# A minibinder against a cytoplasmic protein from Acidobacteriota

The binder covers a surface made mostly of β-strands on a cytoplasmic protein from an Acidobacteriota bacterium, where nonpolar and aromatic side chains lie among charged ones. Every structure and binding change here is computed, and none is measured.

Target sequence: MAADPVEVDPKHYVVEFENDRVRVLRVKFGPHEKSVMHAHPEGISVSLTGRDMKFTLPNGRMRHLLGRAGDVVWYEAHEHLAENLSAQPYESIHIELKK

Starting binder, 75 residues: MSERERAIEALALIAEAARDDPELFAPVEDADGDDDGPERRLTPDGMRRAERQAAEERGLDPDEFRRLLRALQRR

Co-folded model of the target and the binder:
């Protein structure tokens, strides 16, 4: 089973709410912080701050994502390592859908 | 239900819409112009449609729906 971010990286991913339909994570990265590699099921993310993030995929490919506070992003199920490239903290709410 | 719980319900509706109605979202381009990742950003038109759907299916007034989304974003 792919690595659960709450279990493997609790510094950056904390459960804020959970019921039988969703698990809601508060996501916080300080300046330049990196996660460990982890996986998310499909879900939606709402950025609470601006975003300047690098996602590294298991095959080594990198995606550099910029965004604004308020952006709402759907994610298919994926695995990545996330890094905050900014000198500003990054924070988001991530909602995982349960099937 | 608290304001935060209502905001979470609104986002769950949008997430479910993304499964059913991918045209509400657009591919996210990374800084190099690549758009083949797992990410899709809700468009302004998609937000308006999601608001209409929430009103019709869940009885959420569009103004209340927007307020709930903004309240979640404040934190």
């Amino acid at each position: 089973m792919a690595a659960d971010p709450v279990e493997v990286d609790p510094k950056h991913y904390v459960v804020e709410f959970e019921n039988d339909r969703v698990r809601v994570l508060r996501v916080k990265f300080g300046p330049h912080e990196k996660s460990v590699m982890h996986a998310h099921p499909e879900g939606i993310s709402v950025s609470l701050t601006g975003r300047d993030m690098k996602f590294t995929l298991p095959n080594g490919r990198m995606r550099h994502l910029l965004g604004r506070a308020g952006d709402v992003v759907w994610y298919e199920a994926h695995e990545h390592l996330a890094e905050n490239l900014s000198a500003q903290p990054y924070e988001s709410i991530h909602i995982e859908l349960k099937k | 239900m608290s304001e935060r719980e209502r905001a979470i319900e609104a986002l769950a509706l949008i997430a479910e819409a993304a499964r059913d109605d991918p045209e509400l979202f657009a591919p996210v381009e990374d800084a190099d112009g690549d758009d083949d990742g797992p990410e899709r950003r809700l468009t302004p038109d998609g937000m308006r449609r999601a608001e209409r759907q929430a009103a019709e299916e869940r009885g959420l007034d569009p103004d209340e729906f927007r307020r709930l989304l903004r309240a979640l974003q404040r934190r």

Each variant is made from the parent, the best design up to that point. Mutations are always in the binder.

## The second strand and nearby loops

In simulations of the complex, E5W+G37Q+L42Q is predicted to bind far less favorably than the parent. In the parent, Glu5 rests on the target's Phe17, Gly37 grazes target Arg63, and Leu42 meets target Val72 through both its side chain and a backbone hydrogen bond. The variant has no reliable pose, so its contacts cannot be read. A polar glutamine against valine is one plausible cause.

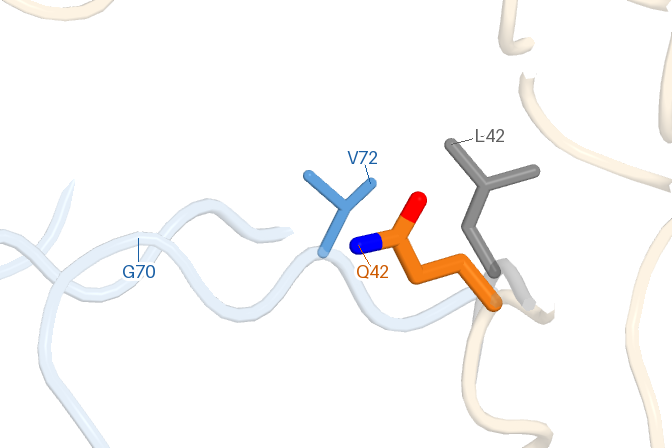
L42Q near target Gly70 and Val72, with the old side chain in gray, the new one in orange and target residues in blue. Throughout, dashed lines are the polar contacts of just the one model drawn; the text follows the consensus of the predictions, so the two can differ.

Variant A12W+E39S comes out with looser predicted binding than the parent. Trp12 settles against the target's Val22, which alanine hardly reached. Ser39 keeps target Tyr75 but gives up the glutamate's salt bridge to Arg63 and its packing on Leu65 and Val73. Serine probably lacks the reach and charge for this site.

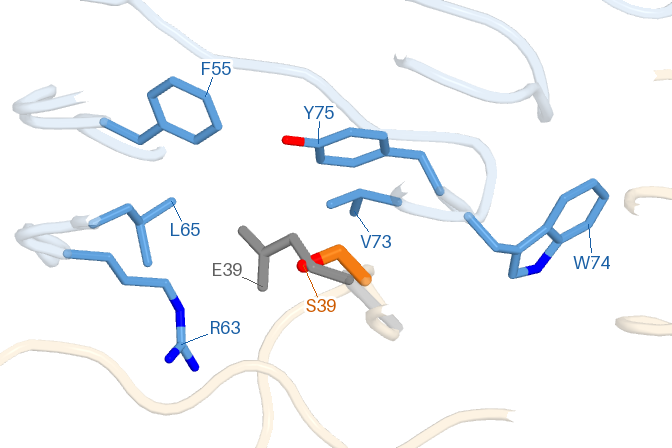
E39S beside target Arg63, Leu65, Val73 and Tyr75.

Introducing P38V+R41F+L72R lowers the predicted affinity. Val38 keeps proline's contacts with the target's Glu76 and His78. Phe41 still touches target Asp71 but cannot reproduce arginine's salt bridge to it or the hydrogen bond to the Leu66 backbone. Arg72 loses leucine's faint contact with target Leu48 and Ile93. Relieving the like-charge pairing of binder Arg41 with target Arg51 apparently does not make up for the losses.

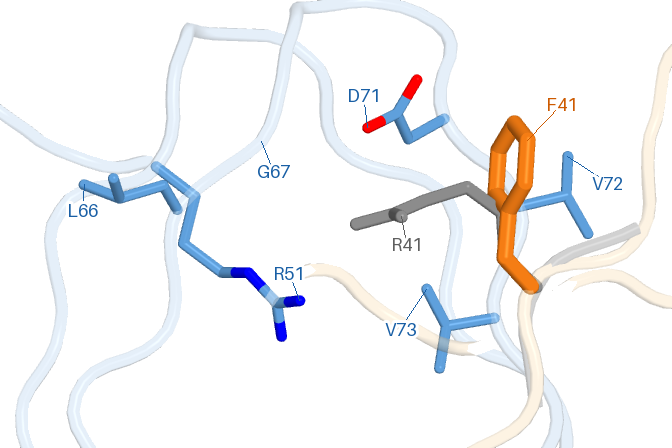
R41F among target Arg51, Leu66, Asp71 and Val73.

The modelled D30Y+Q73M complex is less favorable than the parent's. Tyr30 spreads over the target's Arg63, His64 and Leu65, at the cost of aspartate's salt bridge to Arg63, and binder Glu39 loses its own bridge to that arginine. Met73 extends glutamine's contact with target Leu48 to Val46 and Gly70. The weakened charge pairing may outweigh the extra packing.

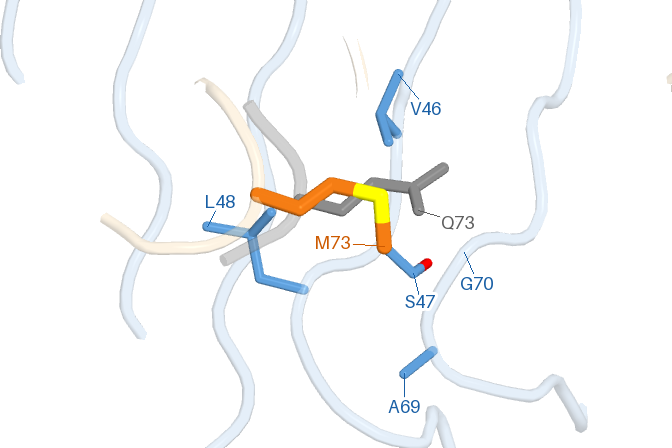
Q73M beside target Val46, Leu48 and Gly70.

For D30H+D34Y, the prediction is a looser binder than the parent. His30 lies on the target's Arg63 and Leu65 without the former salt bridge, while Tyr34 only brushes target Arg61, which Asp34 paired with. Binder Pro38 also leaves target Glu76 and His78. Removing both acids probably leaves this loop poorly matched to the arginines it faces.

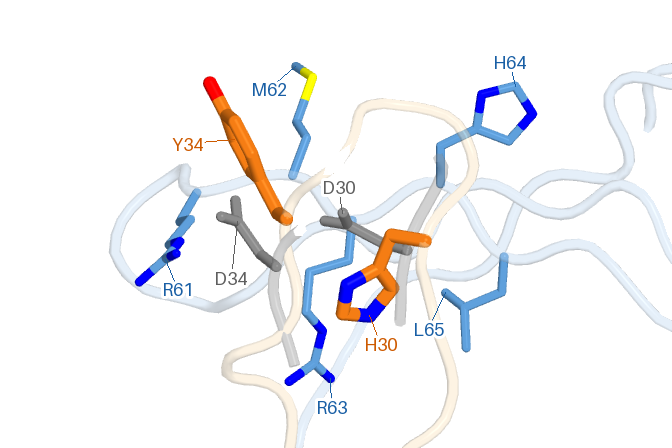
D30H+D34Y along target Arg61, Arg63, His64 and Leu65.

## The helices and the strand pairing

Introducing A12R+L69F raises the predicted affinity, and this variant becomes the parent. Arg12 lies along the target's Arg21 and Val22, despite sharing the former's charge. Phe69 reaches target Val46 and Gly70, where leucine had no lasting contact. Added nonpolar packing plausibly outweighs the salt bridges lost from binder Glu16, Asp30 and Asp36, though neither mutation is tested alone.

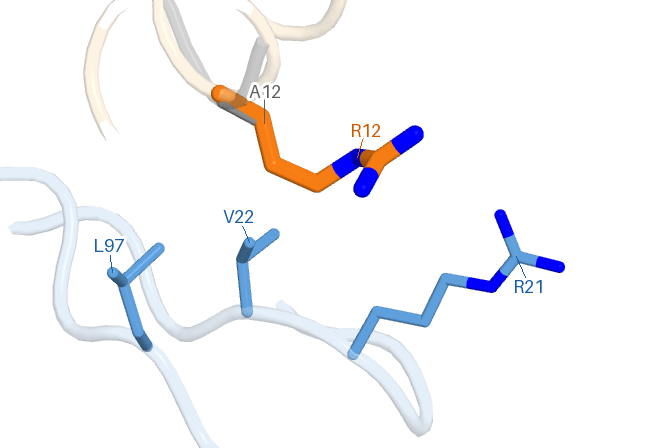
A12R near target Arg21, Val22 and Leu97.

The computed binding of E39T+R41N+L42M is far less favorable than the parent's. Thr39 touches the target's Val73 and Tyr75 but has no charge to offer Arg63, and Asn41 loses the salt bridge to target Asp71. Met42 keeps leucine's contacts with target Val72. As in the earlier variants at 39 and 41, the result suggests that this strand benefits from its long, charged side chains.

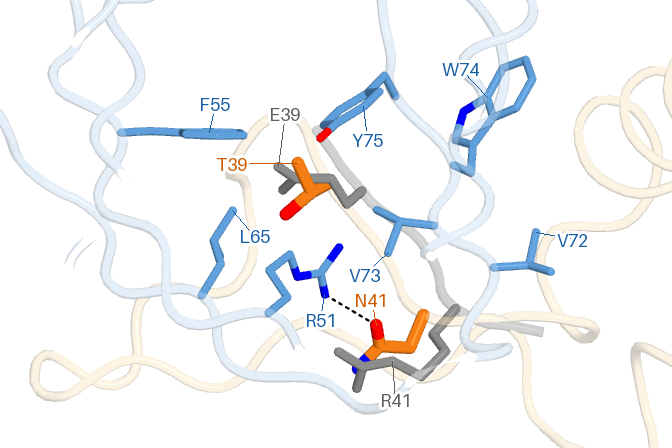
E39T+R41N near target Arg51, Leu65, Val73 and Tyr75.

Variant A31V+D61S is predicted to be on par with the parent, which stays in place. Val31 retains alanine's backbone hydrogen bond and packing with the target's His64 and also reaches Leu66. Binder position 61 has no persistent target contact as either residue. The added packing brings no evident net gain here.

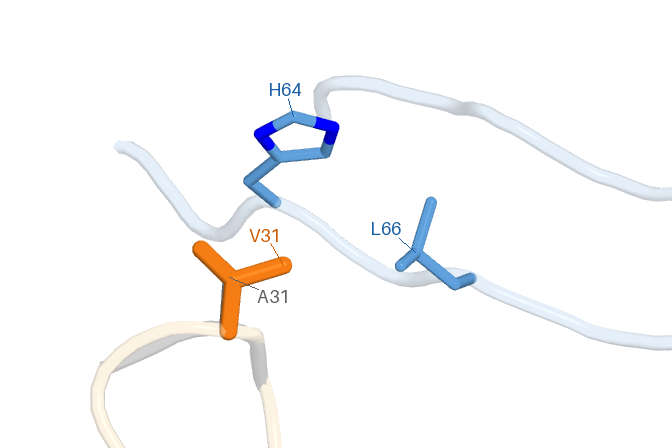
A31V beside target His64 and Leu66.

Introducing A18L+D20R+P38V reduces the computed affinity. Leu18 loses alanine's contact with the target's Trp74, and position 20 stays off the interface. Val38 keeps the backbone hydrogen bond to target Glu76 but no longer packs against that residue. Binder Leu11 and Ile14 lose target Val46 and Ile44, respectively, so the bulkier residue at 18 may be unsettling the first helix.

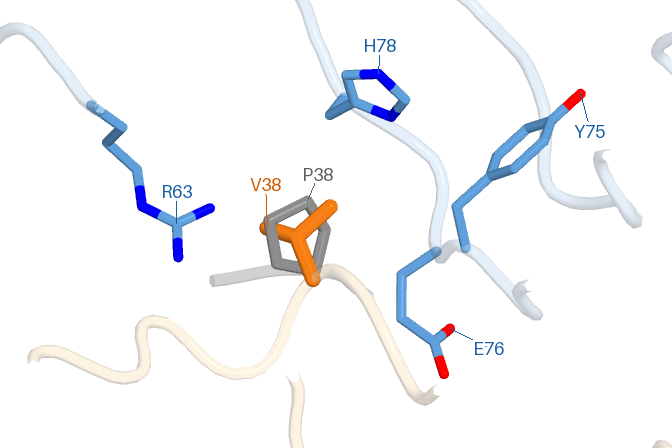
P38V near target Arg63, Tyr75, Glu76 and His78.

A18G+A31V+Q73M is predicted to bind more favorably than the parent and replaces it. Gly18 has only a slight contact with the target's Trp74, but binder Ala15 gains a backbone hydrogen bond to that tryptophan. Val31 again adds target Leu66, and Met73 adds target Gly70 to the Leu48 contact. Glycine may let the helix sit closer, although the valine and methionine, seen earlier with other partners, could also contribute.

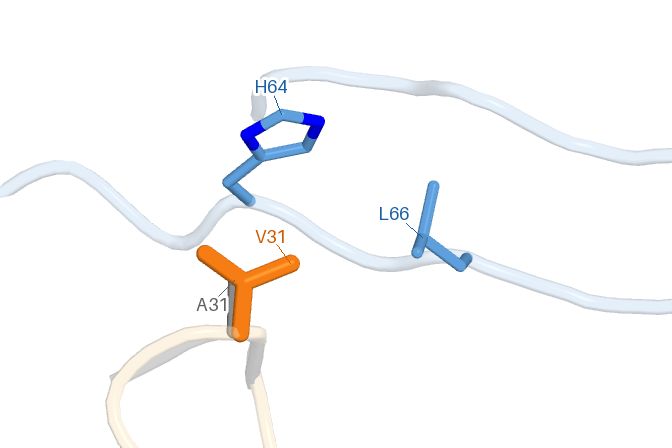
A31V against target His64 and Leu66.

## The helices and the periphery

Variant A15K+L72Y is likely looser than the parent, by the model's estimate. Lys15 keeps alanine's packing on the target's Ile44 and Leu97 and forms a salt bridge with Glu42, but the backbone hydrogen bond to Trp74 disappears. Tyr72 turns leucine's glancing contact with target Ile93 into a firm one. Binder Ile14 and Glu16 lose packing, hinting that the larger side chains displace the helix.

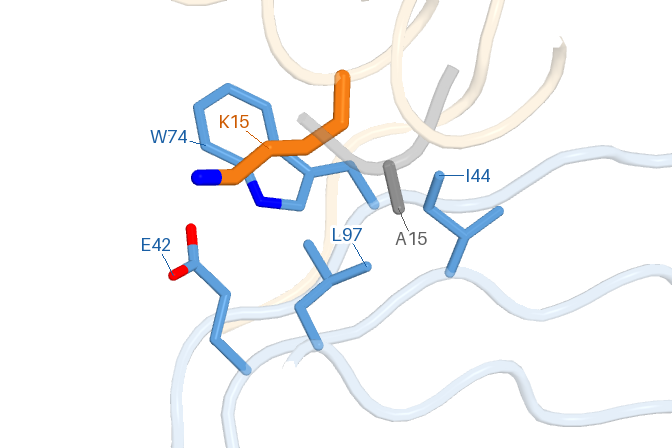
A15K among target Glu42, Ile44, Trp74 and Leu97.

Introducing A54I+D61S+A71L increases the predicted affinity, and all three mutations carry forward. None of these positions holds a steady target contact before or after. Elsewhere, binder Pro38 and Arg41 regain packing on target Glu76 and Val73, respectively. An effect through the binder's own fold is possible, but the contacts do not establish a cause.

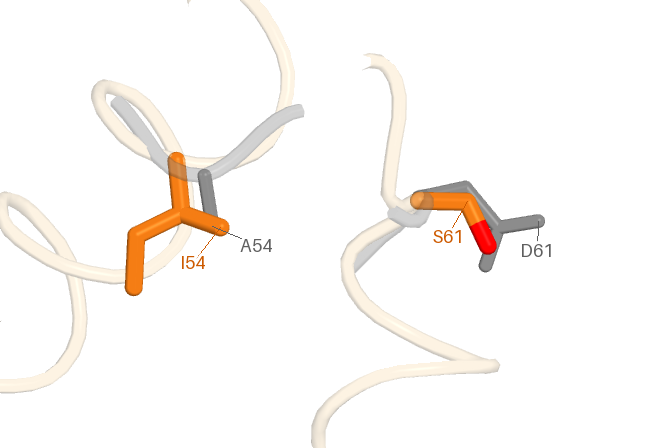
A54I+D61S, with no target residue near enough to show.

From the simulations, A15V+G37S+R75H is expected to bind about as favorably as the parent, which is retained. Val15 sits on the target's Ile44 and Trp74, giving up alanine's contacts with Gly43 and Leu97 and its backbone hydrogen bond. Ser37 leans on target Arg63, which glycine only skimmed. His75, like the arginine before it, makes little contact. Gains and losses appear to cancel.

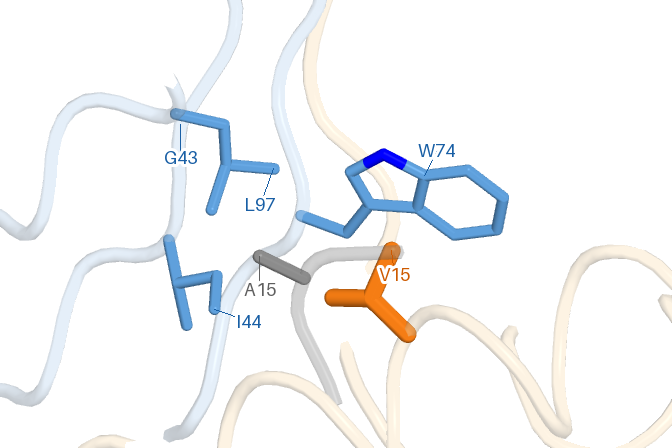
A15V near target Gly43, Ile44, Trp74 and Leu97.

Variant E3D+Q53R+L60I gives a tighter predicted binder and becomes the parent. Neither the old nor the new residues engage the target consistently, and binder Arg41 even loses its packing on target Asp71. The contacts leave this improvement unexplained.

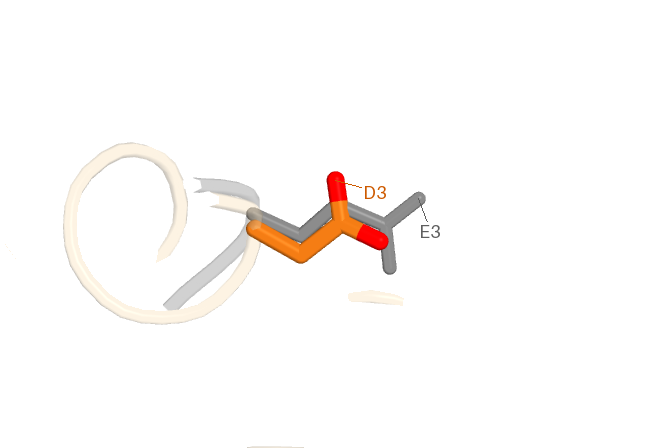
E3D, with no target residue close enough to draw.

Introducing A7V+L13V improves the modelled affinity, and both valines are kept. These first-helix positions lack stable target contacts before and after. In the third helix, however, binder Leu72 gains the target's Val46, and Met73 gains target Ala69 and Gly70. A small shift in how the helices sit could account for this.

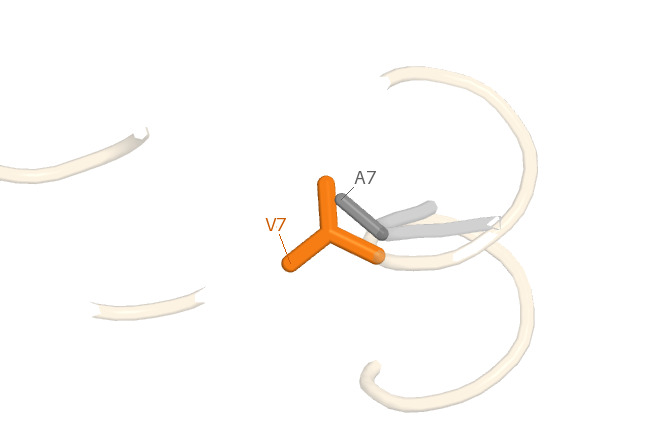
A7V, with no target residue in drawing range.

In simulations, I14L+F25R is predicted to bind less favorably than the parent. Leu14, like isoleucine, only grazes the target's Ile44 and Val72. Arg25 takes over phenylalanine's contact with target Trp74, but may be a poorer partner there than an aromatic ring. Binder Glu5 also loses target Phe17, and binder Leu72 loses target Val46.

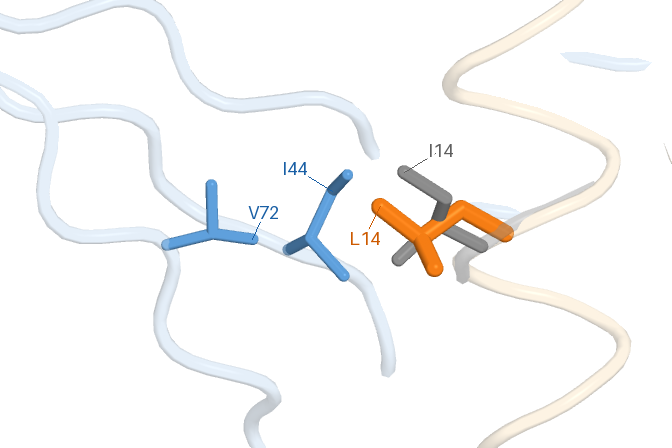
I14L near target Ile44 and Val72.

For L11K+D36E+L42M, predicted binding is far looser than the parent's. Leu11 fits against the target's Ile44, Val46 and Ile95, whereas Lys11 keeps only Ile95 and brings a charge to a nonpolar patch. Glu36 loses aspartate's salt bridges to target Arg61 and Arg63 despite having the same charge. Met42 again preserves the contacts with target Val72. Lysine is a likely culprit, but every variant replacing Leu42 also fares much worse, and none isolates that change.

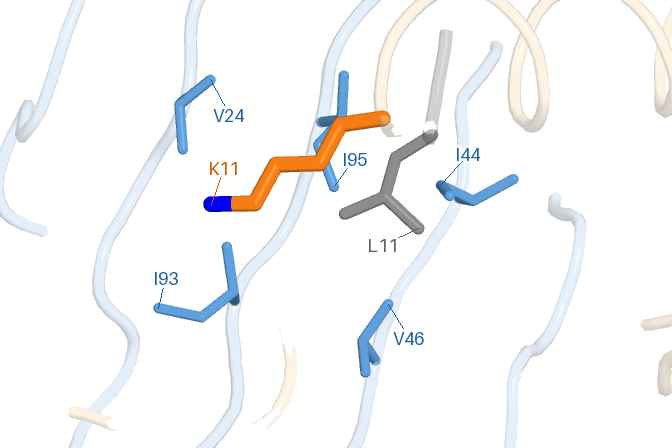
L11K among target Val24, Ile44, Val46, Ile93 and Ile95.

## The whole interface

The best design is the parent left after A7V+L13V. It is predicted to bind far more favorably than the starting binder, with a confidently modelled interface. It carries E3D+A7V+A12R+L13V+A18G+A31V+Q53R+A54I+L60I+D61S+L69F+A71L+Q73M.

Final sequence: MSDRERVIEALRVIAEAGRDDPELFAPVEDVDGDDDGPERRLTPDGMRRAERRIAEERGISPDEFRRLFRLLMRR

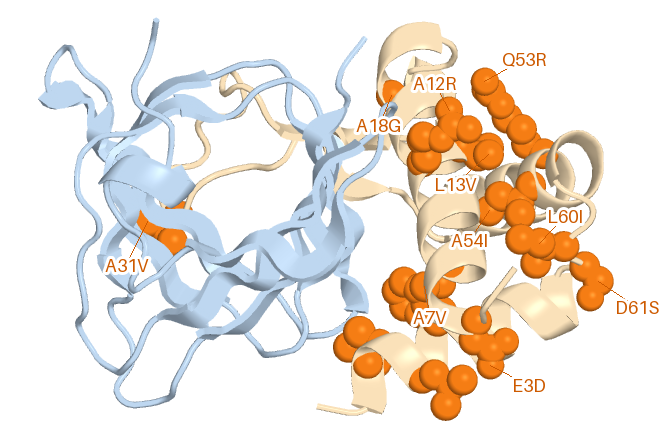
The final complex, with the target in pale blue, the binder in pale orange and side chains that differ from the start as orange spheres.

The predictions favor nonpolar coverage of the target's sheet. Binder Ile8 covers target Phe17 and Val24, and Leu11 covers Ile44, Val46 and Ile95, with the long side chain of binder Arg12 lying over target Val22 and Leu97. Binder Phe69, Leu72 and Met73 extend this coverage around target Val46 and Leu48. Near target Trp74, the favored combination is small residues at binder positions 15 and 18 and an aromatic ring at 25.

They also favor backbone pairing of binder Pro38, Arg40 and Leu42 with target Glu76, Trp74 and Val72, respectively, and of binder Val31 with target His64. Charges match around this pairing: binder Asp34, Asp36 and Glu39 face target Arg61 and Arg63, and binder Arg41 faces target Asp71.

Since the mutations come in groups, individual assignments remain inferences. The predictions argue against a charge at binder position 11, bulky residues at 15 or 18, replacing Leu42, and trading the charged residues at 34, 39 and 41 for neutral ones.